The target is a DUF7718 domain-containing protein from unclassified Deltaproteobacteria, possibly just one domain of it: MGFTVQLEVWHDAKWNPIVRYDGSHGFPHKDVFRRNGESRKEPLKMSFKEALVFADKDIRDRWEIYLQRFLRGDWP

The starting binder is a nanobody, numbered sequentially along its chain: QVQLQESGGGLVQAGGSLRLSCAASGSISSINVMGWYRQAPGKQREFVAISFRSGTNIAGSVKGRFTISRDNAKNTVYLQMNSLEPEDTAVYYCNVVHRLREYWGQGTQVTVSA

Structure prediction before any mutation:
């Protein structure tokens, strides 16, 4: 199930993910990225349709908080 | 599309104060995150402080001594640095995120003598 919803920031001449909601591994999940390059994956216990709706709302509501955490070097 | 002009660096004795300024100009619209990072010789660049329209974040190592503020009418961010210590010696970089694009200033040297 191929969906991707993400927050990105432009630096180093490319778009870089901060938070990504993704269904590419057979289950919906959330990837989070630190400024230092570390990442982690958190599975979502919901359907793909529910995950898409949740992801859209989450990014729209929380992108500033995620960006703030990223900028200070924390997990988003 | 956004240009940054830093000022206020210099040499100061331990215990002293400095105020850094960074003015952003150019095509500026909705998102206006402004902040400061620093890089000491032989070290990686580190977070100092950022200002969102809704609040601020300050690194624990300088909390209580440094204050960040901004003048939105001038698109200018300030870093007030009090009780300076030799360990605060670094190049201080202005950082702006506008429309999710990151911009950096050229850096201004701050040197704190014992």
């Amino acid at each position: 199930m191929g969906f991707t919803v993400q927050l990105e920031v432009w630096h180093d001449a490319k778009w870089n993910p901060i938070v990504r909601y993704d269904g590419s591994h057979g289950f919906p999940h959330k990837d989070v990225f630190r400024r230092n390059g570390e990442s982690r994956k958190e599975p979502l216990k919901m359907s793909f349709k529910e995950a898409l709706v949740f992801a859209d709302k989450d990014i729209r509501d929380r992108w500033e908080i995620y960006l703030q955490r990223f900028l200070r070097g924390d997990w988003p | 599309q956004v240009q940054l002009q830093e000022s206020g660096g210099g040499l100061v004795q331990a215990g002293g104060s400095l105020r850094l300024s960074c003015a952003a100009s150019g095509s500026i619209s909705s998102i206006n995150v402004m902040g400061w990072y620093r890089q000491a010789p032989g070290k990686q660049r580190e977070f100092v402080a950022i200002s969102f329209r809704s609040g601020t974040n300050i690194a624990g190592s300088v909390k209580g001594r440094f204050t960040i503020s901004r003048d939105n009418a001038k698109n200018t961010v300030y870093l007030q640095m009090n009780s300076l210590e030799p360990e605060d010696t670094a190049v201080y970089y202005c950082n702006v995120v506008h429309r999710l694009r990151e911009y950096w200033g050229q850096g201004t040297q701050v040197t704190v003598s014992a």

The site on the target has a helical part (W63, E64, L67, Q68, L71, R72), a strand part (L7, E8, V9, W10, H11, W15) and a loop residue, R35. The binder meets the helical part mainly with CDR1, CDR2 and framework residues, and the strands with CDR3. Every structure and change in binding here is computed, not measured. Each candidate carries binder mutations and is compared with the reference, the best design so far.

What does F52I+N95D do? F52 in CDR2 rests on the target's L67 and Q68, while N95 in CDR3 grazes its L71. Predicted binding is far weaker, and the candidate has no reliable pose. Isoleucine may cover the helix less well than a ring, or aspartate may put a charge too near a leucine.

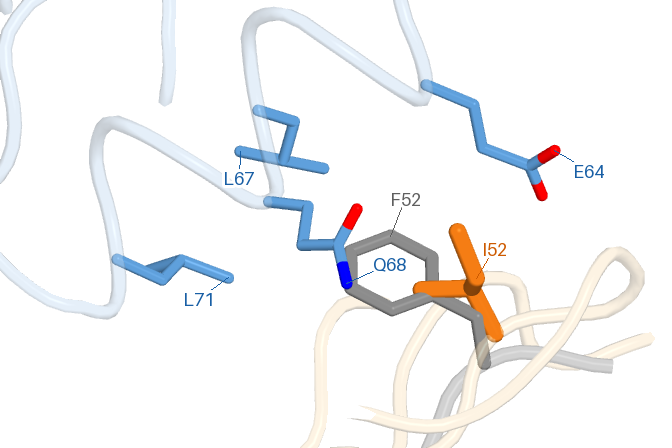
F52I near target E64, L67, Q68 and L71, with the old side chain gray, the new one orange and target residues blue. Only one of the repeated predictions is pictured each time, with dashes for its possible hydrogen bonds; only those that persist from model to model count as bonds in the text.

How about I50L+R101Y? I50 in CDR2 touches the target's Q68, and R101 in CDR3 lies against its W10 and W15. This candidate has weaker predicted binding. L50 packs on target L71 instead, and Y101 keeps both tryptophans. Binder F52 loses target L67 and binder N57 loses target Q68, which may contribute.

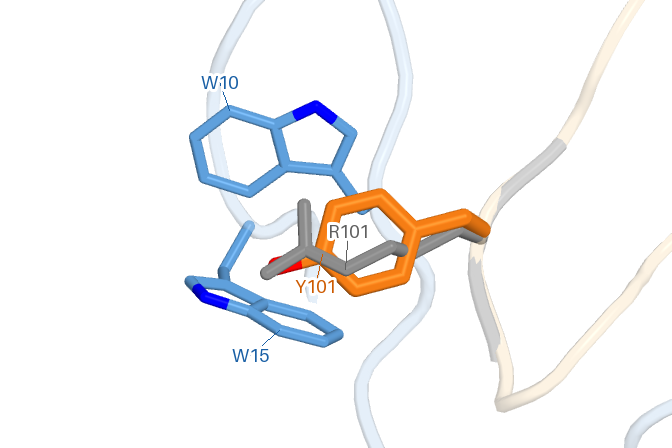
R101Y beside target W10 and W15.

And I31Y+I50L+R101K? I31 in CDR1 has no lasting contact, while I50 and R101 touch the target's Q68 and tryptophan pair, respectively. Predicted binding is stronger, making this the reference. Y31 reaches target W63, L50 moves to L71, and K101 holds W10 and W15. Binder F52 again loses L67, and N57 its hydrogen bond to Q68, so those losses alone cannot explain the previous result. Since both candidates share I50L, the difference presumably lies in the added aromatic contact, in lysine rather than tyrosine at 101, or both.

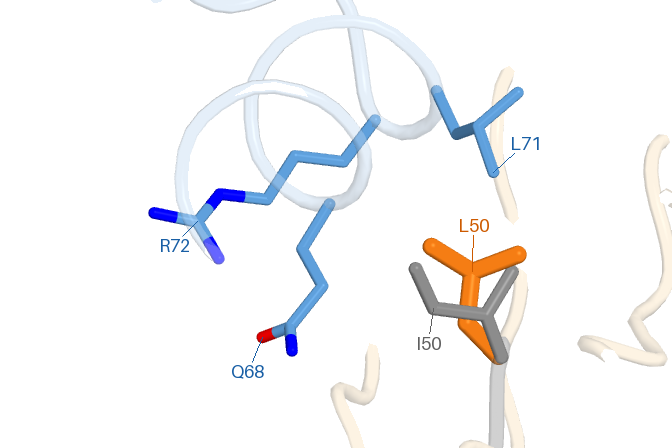
I50L beside target Q68, L71 and R72.

Where does V33L+N57W+N95L lead? V33 in CDR1 packs on the target's L71, N57 in CDR2 hydrogen-bonds to its R72, and N95 brushes its R35 and L71. The prediction is much weaker binding, with no dependable pose. All three side chains grow, so crowding is plausible, and tryptophan cannot accept a hydrogen bond as asparagine does.

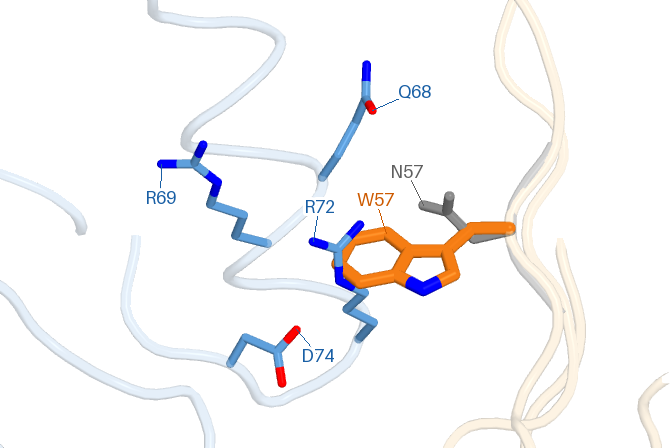
N57W laid onto the reference pose, near target Q68, R69, R72 and D74.

What follows from L50M+E102Y? L50 sits on the target's L71. E102 in CDR3 pairs backbones with target W10, touches H11 and forms a salt bridge with R35. Predicted binding weakens sharply, and no clear pose emerges. Tyrosine cannot make that salt bridge, a likely cost, though methionine's share is not separated here.

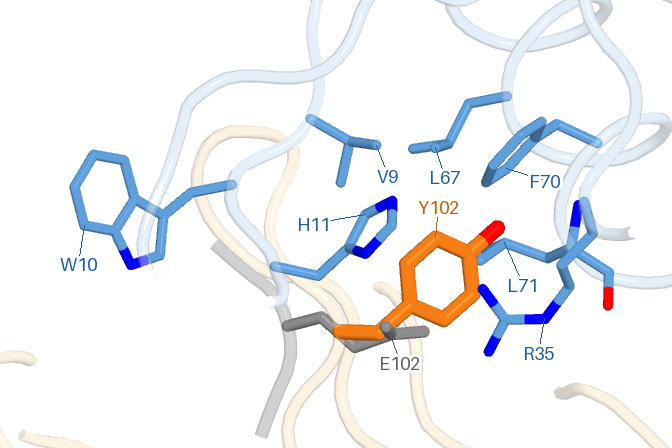
E102Y laid onto the reference pose, near target W10, H11 and R35.

How does F52L+R99L+L100I fare? F52 now packs only on the target's Q68, and R99 in CDR3 skims its W15. Neighbouring L100 lies against target L7, W15 and W63 while hydrogen-bonding to W10, backbone to backbone. Binding is predicted to be far weaker, and the placement is uncertain. Isoleucine branches closer to the backbone than leucine and may fit this hydrophobic patch poorly, but any of the three mutations could be responsible.

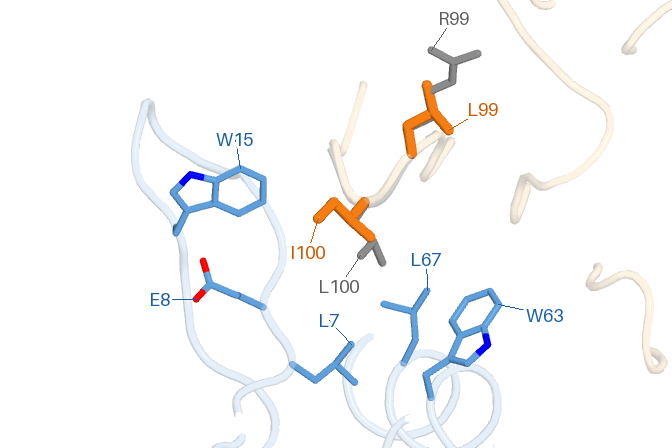
L100I and R99L near target L7, W15 and W63.

What about F52M+L100S, replacing the ring on target Q68 and the leucine on target L7, W15 and W63? Predicted binding is weaker. M52 touches both E64 and Q68, and binder L50 gains Q68. S100 keeps the backbone bond and W15 but loses L7 and W63, while binder K101 loses W15. Small, polar serine probably leaves the patch underfilled.

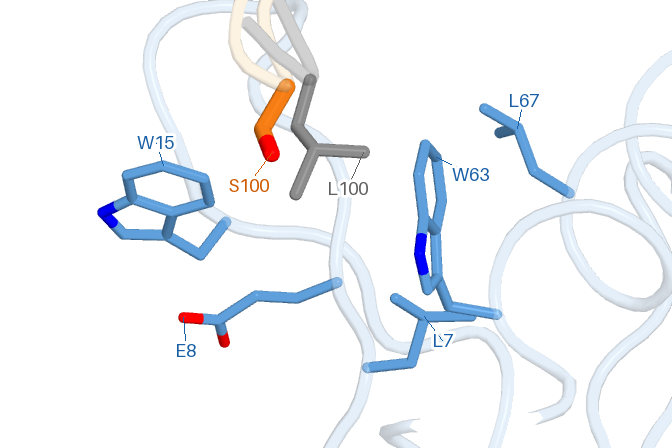
L100S near target L7, W15 and W63.

What comes of V33L+F52I+N57L? The old residues meet the target's L71, Q68 and R72, in that order. Much weaker binding is predicted, without a trustworthy pose. Leucine cannot supply N57's hydrogen bond, and V33L and F52I have each appeared in an earlier setback, so the cause stays open.

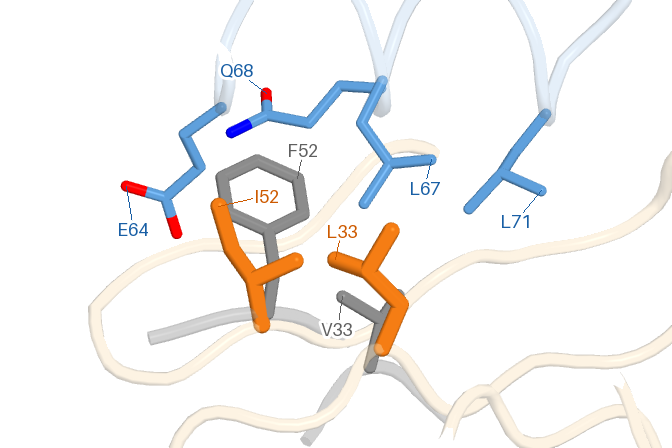
F52I and V33L laid onto the reference pose, near target L67, Q68 and L71.

How would F52L+R99V+L100H compare? F52 leans on the target's Q68, R99 is at the edge of its W15, and L100 covers its hydrophobic patch. Predicted binding is far weaker, and the model finds no convincing arrangement. A polar histidine ring may suit the patch badly, although F52L is again a suspect.

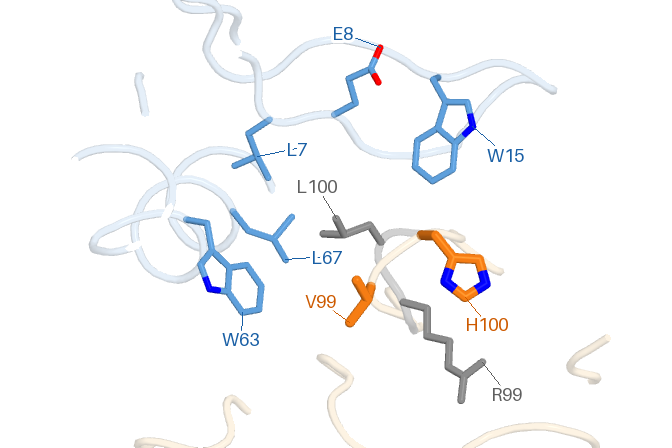
L100H and R99V laid onto the reference pose, near target L7, W15 and W63.

And F52N+L100Y, which changes the side chains on target Q68 and on target L7, W15 and W63? This gives much weaker predicted binding and no settled pose. Asparagine offers the helix less packing surface, and tyrosine may be too bulky for leucine's place.

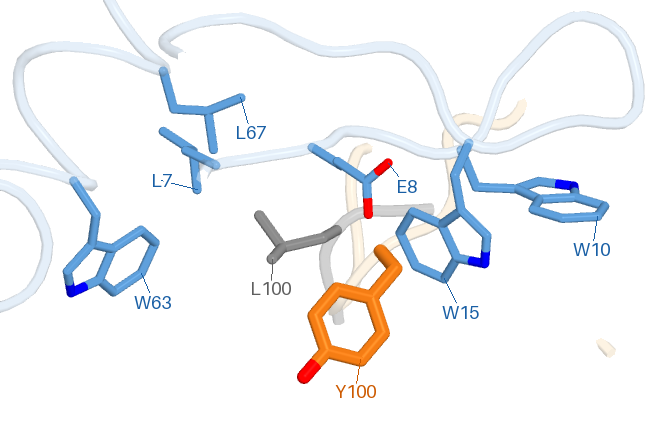
L100Y laid onto the reference pose, near target L7, W10, W15 and W63.

What happens with R53K+R99I+L100F? R53 in CDR2 forms a salt bridge with the target's E64, R99 lightly touches its W15, and L100 occupies the patch. Predicted binding is far weaker, though a pose survives. F100 keeps all of leucine's partners, I99 still grazes W15, and K53 replaces the salt bridge with a hydrogen bond to E64 involving backbone. The lost charge pair may matter, but the contacts hardly explain so large a drop.

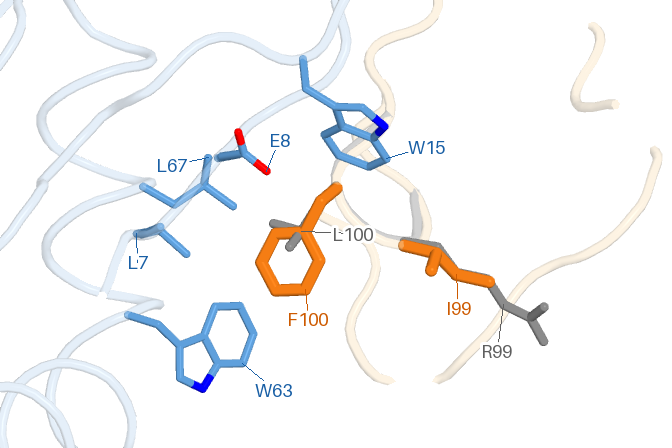
L100F and R99I near target L7, W15 and W63.

What do we get from L50V+L100I? These two leucines meet the target's L71 and its L7, W15 and W63, respectively. Binding comes out much weaker in the prediction, with no reliable placement. Both new residues branch near the backbone, and valine is also shorter, so shape probably matters as well as hydrophobicity.

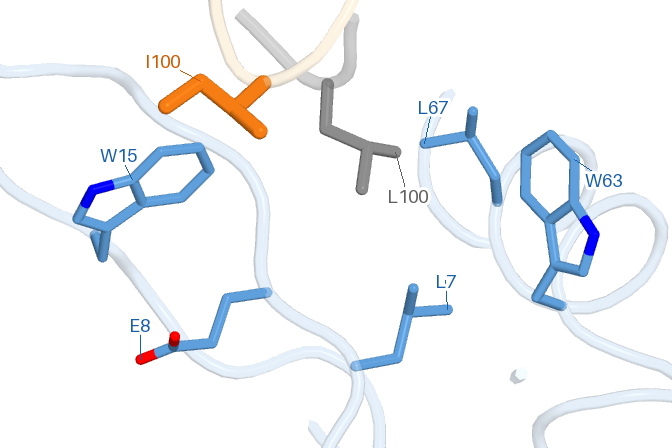
L100I laid onto the reference pose, near target L7, W15 and W63.

How about S54L+E102I? S54 in CDR2 just reaches the target's Q68, and E102 engages its W10, H11 and R35. Predicted binding is far weaker, and the pose is unresolved. Isoleucine leaves R35 without this charged partner, a likely penalty, while leucine at 54 may add unwelcome bulk.

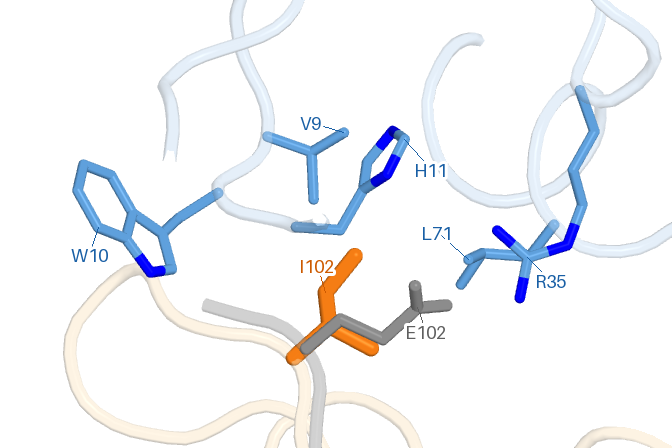
E102I laid onto the reference pose, near target W10, H11 and R35.

What is the effect of N95D+E102K? N95 lies at the fringe of the target's R35 and L71, and E102 is salt-bridged to that arginine. The candidate has much weaker predicted binding and no credible pose. Lysine probably repels R35, and a new negative charge at 95 does not rescue the design.

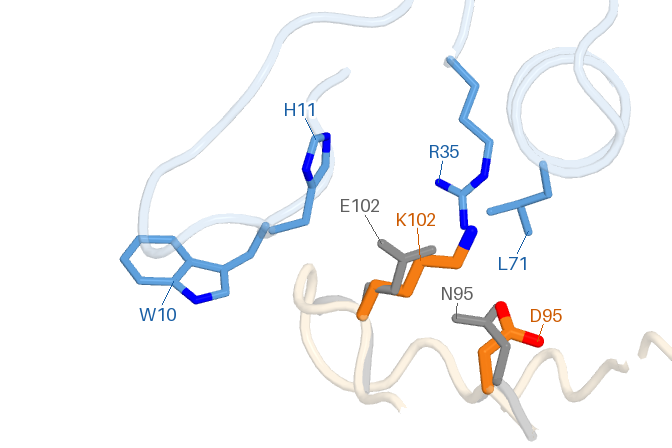
E102K and N95D laid onto the reference pose, near target W10, H11, R35 and L71.

Where does Y31M+V33I+E102D land? Y31 packs on the target's W63, V33 on its L71, and E102 pairs with its R35. Predicted binding is far weaker, with no well-defined pose. Aspartate keeps the charge but may be too short to reach, though losing the ring at 31 or enlarging 33 could equally be the cause.

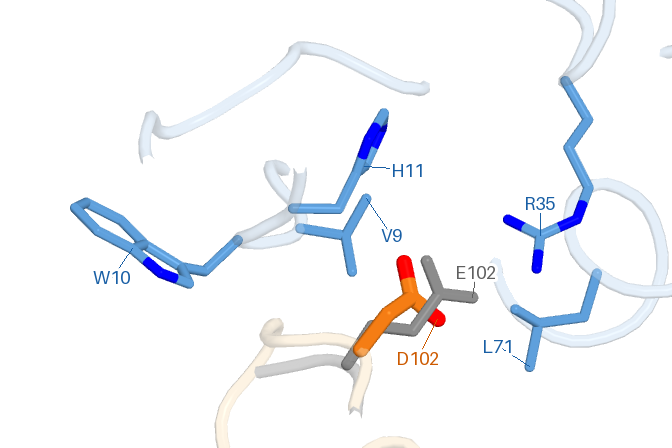
E102D laid onto the reference pose, near target W10, H11 and R35.

What does L50M+F52M do? L50 touches the target's L71 and F52 its Q68. Predicted binding is stronger, and this candidate becomes the reference. M50 spans target Q68, L71 and R72, while M52 covers E64 and Q68. Flexible, unbranched methionines plausibly follow the helix surface better, lying along the carbon portions of its polar side chains. Their separate contributions are unknown, but the result suggests that E102Y and L100S drove the earlier losses in which each methionine appeared.

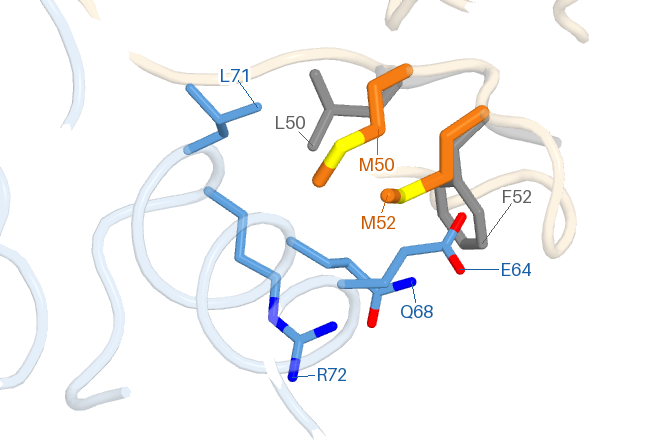
L50M and F52M beside target E64, Q68, L71 and R72.

That design is the best overall. It carries I31Y+I50M+F52M+R101K relative to the start, with stronger predicted binding and a moderately confident interface: QVQLQESGGGLVQAGGSLRLSCAASGSISSYNVMGWYRQAPGKQREFVAMSMRSGTNIAGSVKGRFTISRDNAKNTVYLQMNSLEPEDTAVYYCNVVHRLKEYWGQGTQVTVSA

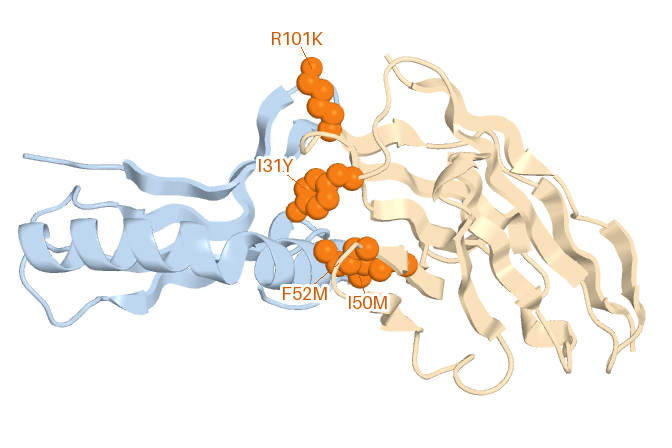
The final complex, with the target pale blue, the binder pale orange and side chains that differ from the start as orange spheres.

So what does this target want? On its helical part, the predictions favor long, flexible, nonpolar side chains at binder positions 50 and 52, with methionine at both. Around them, the best design keeps V33 and V97 on target L71, framework Y37 hydrogen-bonded to R35 and to the L71 backbone, and framework F47 on R72. Y31 arrives with an improvement, but its contact with target W63 is not evident in the final model, so its role is uncertain.

On the strands, the predictions favor a CDR3 that pairs backbones with target W10 through positions 100 and 102. That goes with leucine at 100 against target W15, a long basic side chain at 101 across W10 and W15, and glutamate at 102 for the salt bridge to R35. Every candidate replacing L100 or E102 has weaker predicted binding, so both are best left alone. The predictions also discourage enlarging V33, putting valine at 50, using isoleucine, leucine or asparagine at 52, and replacing N57, N95 or R99. Because mutations always come in groups here, each of these cautions rests on combinations rather than on a single isolated change.